Q: What are we starting from?

A: A nanobody against glutamate-ammonia-ligase adenylyltransferase from Thalassolituus, possibly just one domain of it. All structures here, and every gain, loss or tie, are computed rather than measured.

Q: The target sequence: MDKFTRNYLIVLSSLLLIGLVWYFYESPEVAKLNSALSNNAEVAAYPYRFRVFKVENGVATMGTPRSPAFAASQALVLLFPELKGVPVGAPEMFAAQQRMAEIQSKAGSIVMGFDAVSSVKWQLDEGWLRSNGVNPELL

The starting nanobody: QVQLVESGGGLVQAGGSLRLSCAASGINFRLVNMAWYRQDPGKQRALVARITSIGIIKYDDSVKGRFTISRDNAKNTVHLQMNSLKPEDTAVYYCNARDFWPDEEYWGQGTQVTVSS

A model of the two together, with the target as the first chain:
Amino acid sequence: MDKFTRNYLIVLSSLLLIGLVWYFYESPEVAKLNSALSNNAEVAAYPYRFRVFKVENGVATMGTPRSPAFAASQALVLLFPELKGVPVGAPEMFAAQQRMAEIQSKAGSIVMGFDAVSSVKWQLDEGWLRSNGVNPELL
Amino acid sequence: QVQLVESGGGLVQAGGSLRLSCAASGINFRLVNMAWYRQDPGKQRALVARITSIGIIKYDDSVKGRFTISRDNAKNTVHLQMNSLKPEDTAVYYCNARDFWPDEEYWGQGTQVTVSS
């Protein structure tokens, strides 16, 4: 391999590496927000880890295990196997849905307590769904 | 349906006080974030004060120390206590609610606050 080819490959590889670091970098701001969520006992104890994916222009994008296409009751069965087979209208399913809503609301409020965050956008956590054997593309 | 109904606006002399109230219905009030916005003639709405579902409060710098936002989850109401009013506080004040599921924003009809010098 001649010196020109080697040097050209080193430059291209360095640019690719820089691009990959930039693409996967978690900002100190996001890390600070997720630390605040982990330090709250109720949020930290909940089986689904509510967390911030990114902050852009004051908007924090946060993950949620529920959406219009993936109902809270379906997510709850994944989080609490003892709810499998429990009807959607049963008192214990309703109470579990209310508890999820309370924790999600608390998580969003904690994040909005930071000056850098003006609003929260909720996004279905597709990675979490895949880790639980749910294909989000089929929703 | 979600309804937000403001009250407590009116005409007051500079240095006076008003208490705005907003009654909310059709939402799970204890889980939503509540706010007061103001709208000046010819301008867009601006945040005055915000209170989250767990009670974290933010004020616009121009009202800090003079205005106090509070919520009463038992009565599904949010209040704005407006003290030491100035003529520049004259605006239409709107109650705002932000729900997270669905991720929607709701507004009241507005209440006029007029501060005479």
């Amino acid at each position: 391999m001649d010196k020109f080819t080697r040097n050209y490959l080193i430059v291209l590889s360095s640019l690719l590496l820089i691009g990959l670091v930039w693409y996967f970098y978690e900002s100190p701001e996001v890390a600070k927000l997720n630390s605040a969520l982990s330090n709250n006992a109720e949020v930290a104890a909940y089986p689904y880890r509510f967390r911030v994916f990114k902050v852009e222009n004051g908007v924090a994008t946060m993950g949620t295990p529920r959406s219009p296409a993936f109902a809270a009751s379906q997510a709850l069965v994944l989080l609490f196997p003892e709810l499998k087979g429990v009807p959607v209208g049963a008192p214990e399913m309703f109470a579990a849905q209310q508890r999820m809503a309370e924790i999600q609301s608390k998580a969003g409020s904690i994040v909005m307590g930071f000056d850098a965050v003006s609003s929260v956008k909720w996004q279905l956590d597709e990675g979490w769904l895949r880790s639980n054997g749910v294909n989000p593309e089929l929703l | 349906q979600v309804q937000l109904v403001e009250s407590g606006g009116g005409l007051v002399q500079a240095g006076g006080s008003l208490r705005l109230s907003c009654a909310a219905s059709g939402i799970n009030f204890r889980l939503v974030n509540m706010a007061w916005y103001r709208q000046d003639p010819g301008k867009q709405r601006a945040l005055v004060a915000r209170i989250t579902s767990i009670g974290i409060i933010k004020y616009d710098d121009s009202v800090k120390g003079r205005f106090t936002i509070s919520r009463d989850n038992a009565k599904n109401t949010v209040h704005l206590q407006m003290n030491s009013l100035k003529p520049e506080d004259t605006a239409v004040y709107y109650c705002n609610a932000r729900d997270f599921w669905p991720d929607e924003e709701y507004w009241g009809q507005g209440t006029q606050v007029t501060v005479s010098s």

How does it sit?

A: Mainly along one target helix. Numbering each chain sequentially, the binder's R30 and L31 in CDR1 meet target E102 and its neighbors. CDR2 covers target S105 to M112. In CDR3, F100 lies between the helix and target strand residue W122, while W101 reaches the target loop at R66.

Q: For the first trial, predict the consequence of T52P and D103S for target engagement.

A: Probably far weaker engagement. Binder T52 rests on target S109 and binder D103 grazes target W122, but the variant has no reliable pose. Proline may distort CDR2.

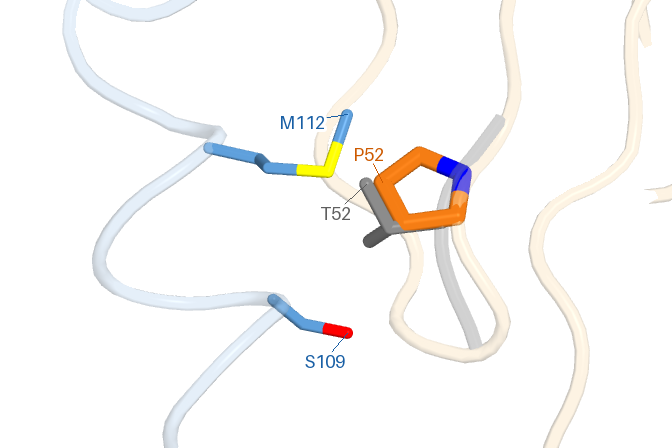
T52P overlaid on the earlier pose near target S109 and M112, with the old side chain gray, the new orange and target residues blue. Dashes in these pictures mark polar contacts in a single prediction; the text goes by what most predictions agree on, which may be fewer bonds.

Q: Any binding penalty from R50D with W101T?

A: Yes, a large predicted penalty. Binder R50 hydrogen-bonds to the backbone of target M112, and binder W101 covers target R66 to P68. Both replacements are much smaller, and no convincing placement emerges.

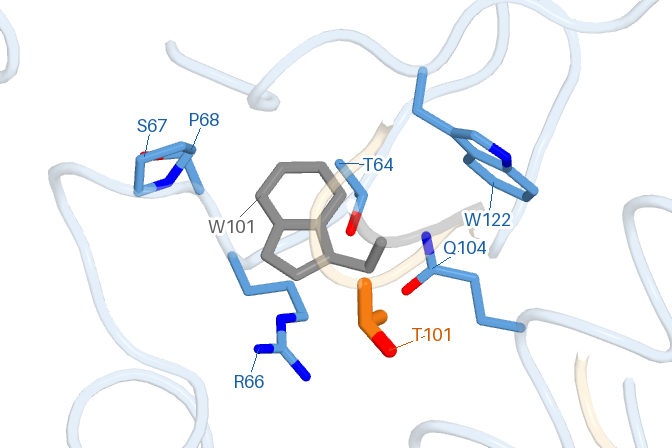
W101T near target R66, S67 and P68.

Q: What happens to affinity when R50H, T52I and F100Y are introduced?

A: Predicted affinity falls sharply. These swaps alter the contacts with target M112, S109 and W122 at once, and without a dependable pose, none can be singled out.

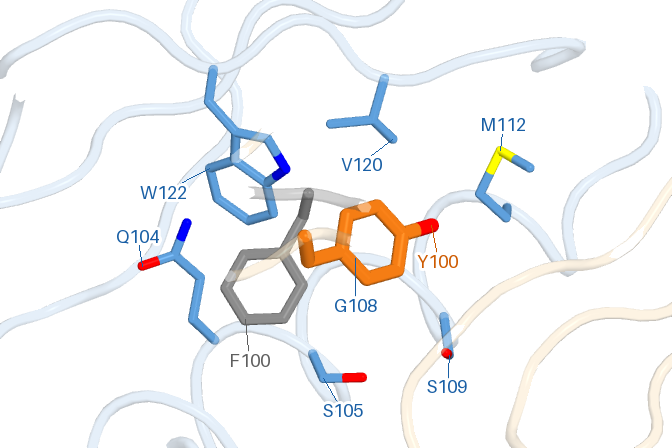
F100Y near target Q104, S105 and W122.

Q: What is your best estimate for R98L with F100H?

A: They strengthen binding, by this estimate, and the variant becomes the parent sequence. In CDR3, R98 only brushed target V120, whereas L98 lies against target M112, a suitably greasy partner. H100 keeps a ring against target W122 and adds hydrogen bonds to it and target Q104. These gains plausibly outweigh two lost bonds to target S105.

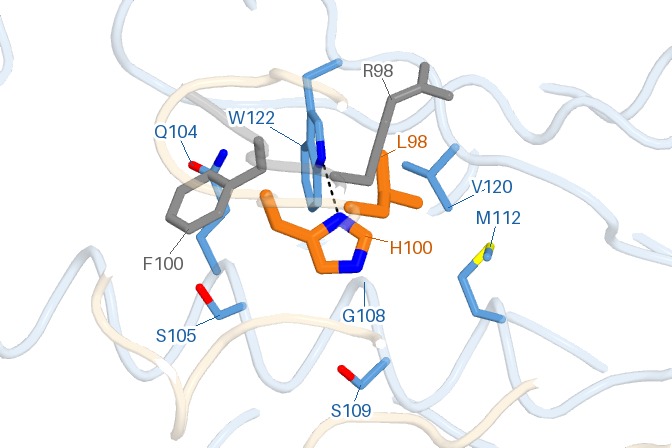
F100H and R98L near target Q104, M112 and W122.

Q: Predict the consequence of S53A with I56L.

A: Probably no real change, so the parent sequence stays. Binder A53 loses serine's hydrogen bond to target S109, which suggests that bond is dispensable here. Binder L56 touches target G113 as isoleucine does.

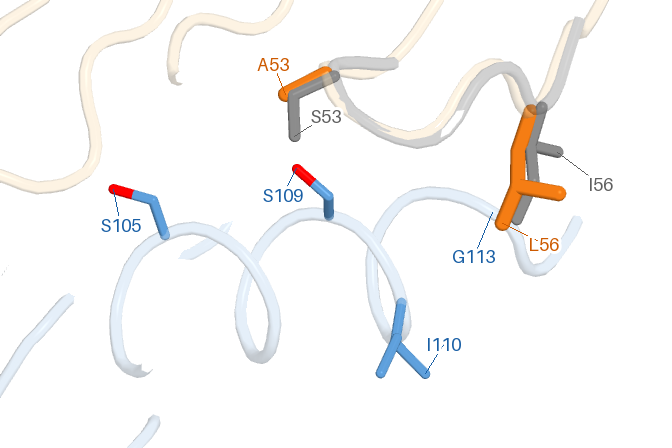
I56L and S53A near target S109 and G113.

Q: Any penalty from N33D with R50S?

A: None; it's a large predicted bonus, and both swaps carry forward. In CDR1, D33 keeps asparagine's hydrogen bond to target S109 and also presses against it. A carboxylate may be the better acceptor for that hydroxyl. Binder S50 gives up arginine's bonds to the target backbone at M112, V117 and S118, apparently affordably.

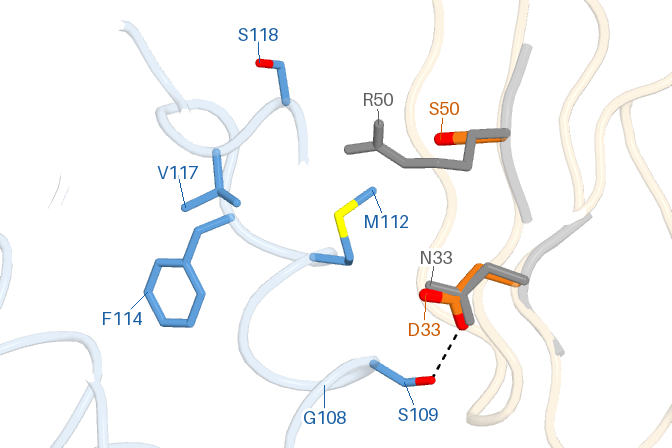
N33D and R50S near target S109, M112 and S118.

Q: What happens to affinity with S50R and I56T?

A: Predicted affinity holds steady, and the parent sequence is unchanged. Binder R50 regains contact with target M112, and binder T56 still meets target G113. Since restoring arginine seems to cost little, D33 probably drove the previous gain.

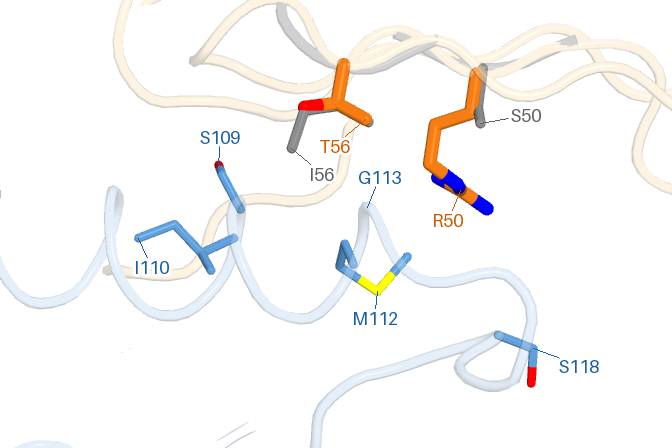
I56T and S50R near target M112 and G113.

Q: Do T52P and D103R strengthen, weaken or preserve binding?

A: They weaken it greatly, by this estimate. In the parent sequence, T52 touches target S109 and M112, and D103 hydrogen-bonds to the backbone of target W122. The variant finds no trustworthy pose. Proline is again suspect, but so is the charge reversal.

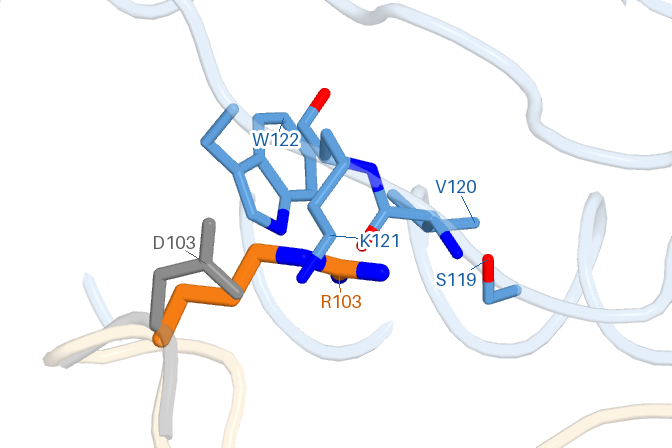
D103R overlaid on the earlier pose near target K121 and W122.

Q: Predict the consequence of S50R, D99S and P102Y.

A: Probably stronger engagement, making this the parent sequence. Binder R50 again leans on target M112. Binder positions 99 and 102 make no lasting target contact before or after, so their role is unexplained. They may reshape CDR3, since its H100 gains a bond to the backbone of target S109.

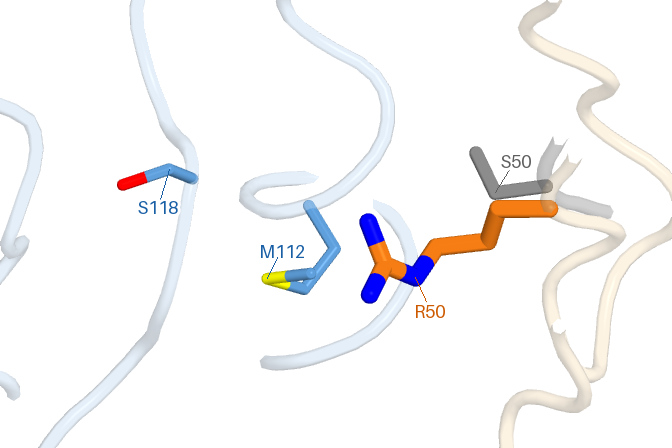
S50R near target M112 and S118.

Q: Any penalty from R50V, H100T and W101Q?

A: Yes, a heavy one is predicted, with no credible pose. Besides shortening the contact with target M112, this removes two CDR3 rings: H100, wedged against target G108, V120 and W122, and W101, spread over target R66, A72, M100, A101 and Q104. The replacements probably cannot fill those spaces.

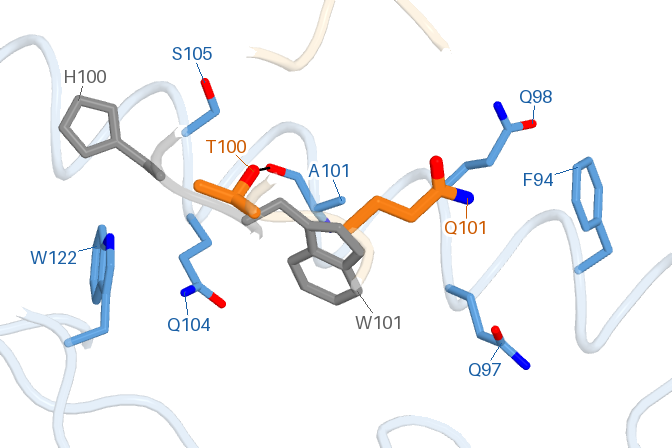
H100T and W101Q near target A101, Q104 and W122.

Q: What happens to affinity with R30V and H100N?

A: Modelled affinity drops steeply. Binder V30 loses the salt bridge to target E102. Binder N100 keeps the bonds to target Q104 and W122, but loses touch with target V120 and the bond to target S109. Either swap could be responsible.

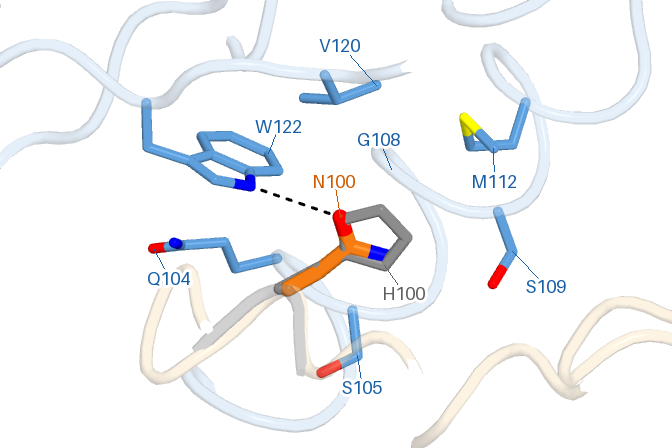
H100N near target S109, V120 and W122.

Q: What is your best estimate for L31P with R50E?

A: They weaken binding severely, by this estimate, leaving the pose uncertain. Binder L31 covers target A101, E102 and S105, which proline probably cannot do. Glutamate also reverses the charge beside target M112.

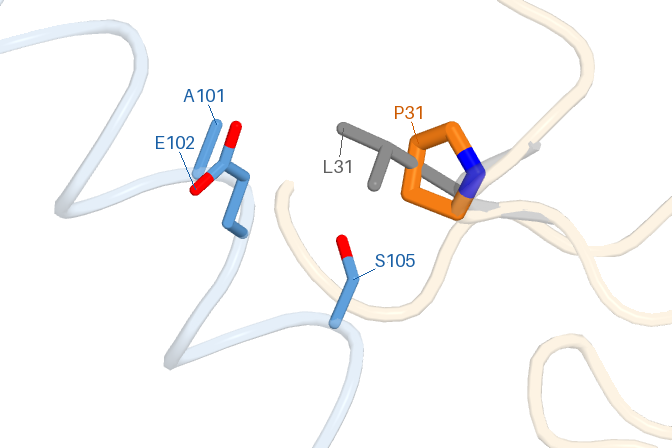
L31P overlaid on the earlier pose near target A101, E102 and S105.

Q: Predict the consequence of R50I, S53V and D103E.

A: Probably weaker engagement. Binder I50 hardly reaches target M112, V53 touches target S109 without hydrogen-bonding, and E103 loses the bond to target W122's backbone. Binder D33 also loses its bond to target S109, so a frayed polar network may be the cause.

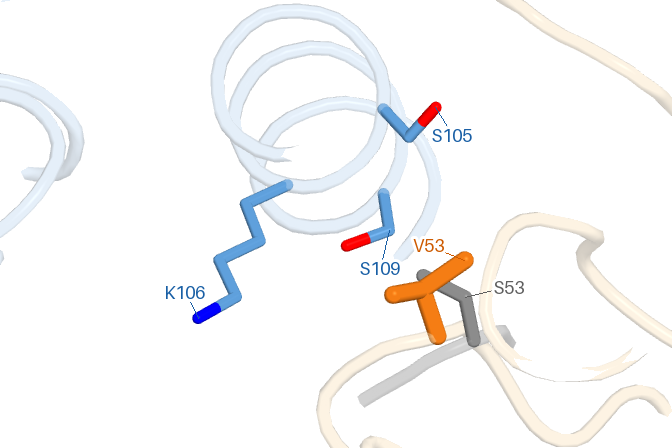
S53V near target S105, K106 and S109.

Q: Any penalty from N28I with K58R?

A: None predicted, and no bonus either, so neither is kept. Binder position 28 loses only a faint contact with target Q98. Binder K58 hydrogen-bonds to the target backbone at M112, F114 and V117, while arginine instead forms a salt bridge with target D115, seemingly an even trade.

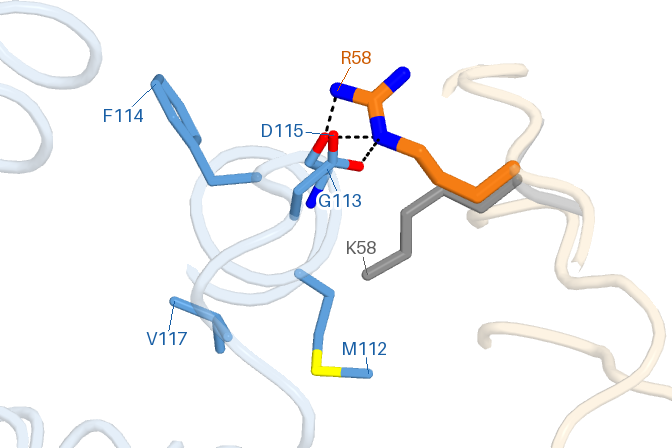
K58R near target M112, F114, D115 and V117.

Q: What happens to affinity with R30K, V32N and I56T?

A: Computed affinity stays level, as does the parent sequence. Binder K30 only skims target E102, position 32 has no stable contact either way, and T56 still meets target G113. The salt bridge thus looks expendable, hinting that H100N caused the earlier loss alongside R30V.

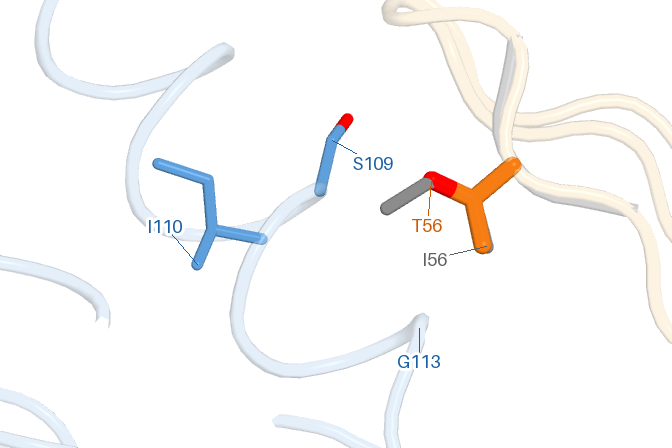
I56T near target I110 and G113.

Q: Do R50L, S53M and W101N strengthen, weaken or preserve binding?

A: They weaken it greatly, by this estimate. Binder L50 still touches target M112, but M53 leaves target S109 for A101, E102 and S105, and binder R30 loses its salt bridge. Binder N101 keeps the backbone bond to target R66 but none of tryptophan's packing, likely a substantial cost.

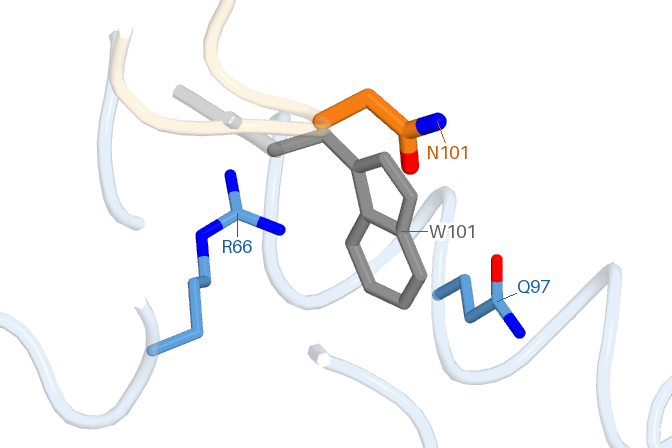
W101N near target R66 and Q97, with the old binder overlaid on the new pose.

Q: Predict the consequence of R50I with K58V.

A: Probably far weaker engagement. Neither new side chain keeps a target contact, and the binder shifts. Since binder position 50 tolerated serine earlier, losing lysine's bonds to the target backbone is the likelier cause, though it is not isolated.

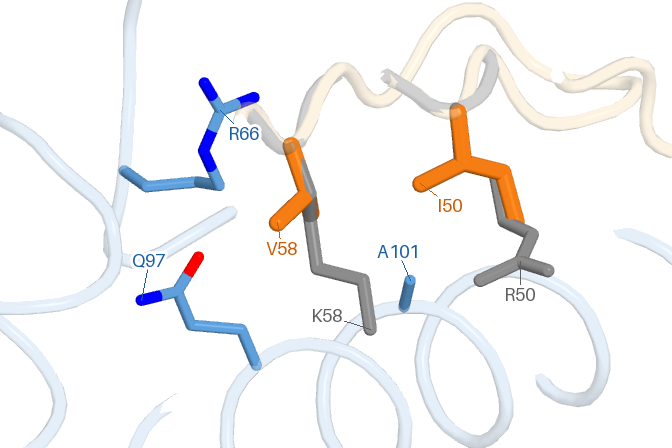
K58V and R50I, with target R66, Q97 and A101 drawn and the old binder overlaid on the new pose.

Q: Which design comes out best?

A: The one with N33D, R98L, D99S, F100H and P102Y, and R50 restored. It has a confidently modelled interface and is predicted to bind far better than the start.

Its sequence: QVQLVESGGGLVQAGGSLRLSCAASGINFRLVDMAWYRQDPGKQRALVARITSIGIIKYDDSVKGRFTISRDNAKNTVHLQMNSLKPEDTAVYYCNALSHWYDEEYWGQGTQVTVSS

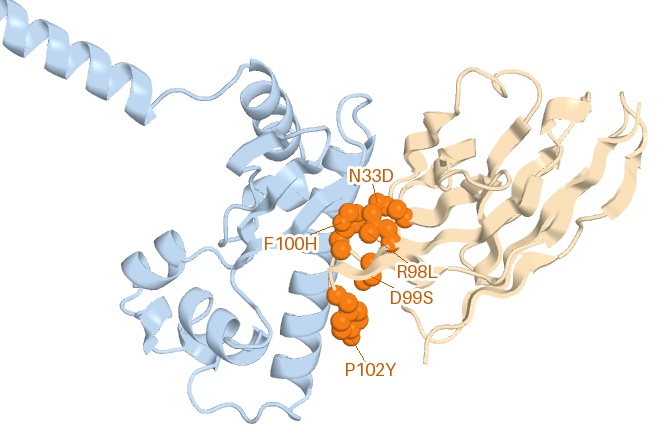
The final complex, with the target pale blue, the binder pale orange and side chains that differ from the start as orange spheres.

Q: What does this target want from a binder?

A: The predictions favor polar partners along its helix and nonpolar cover beside them: binder D33 bonding to target S109, L98 against target M112, and H100 supplying both a ring and hydrogen bonds near target W122. They favor keeping binder L31 on the helix, the large aromatic W101, D103 at the target strand, and a long positive side chain at binder position 58. Binder position 56 accepts leucine or threonine, and position 50 arginine or serine.

Although the swaps came in groups, the predictions argue against proline at binder positions 31 or 52, acids at 50, and smaller side chains at 58, 100 or 101.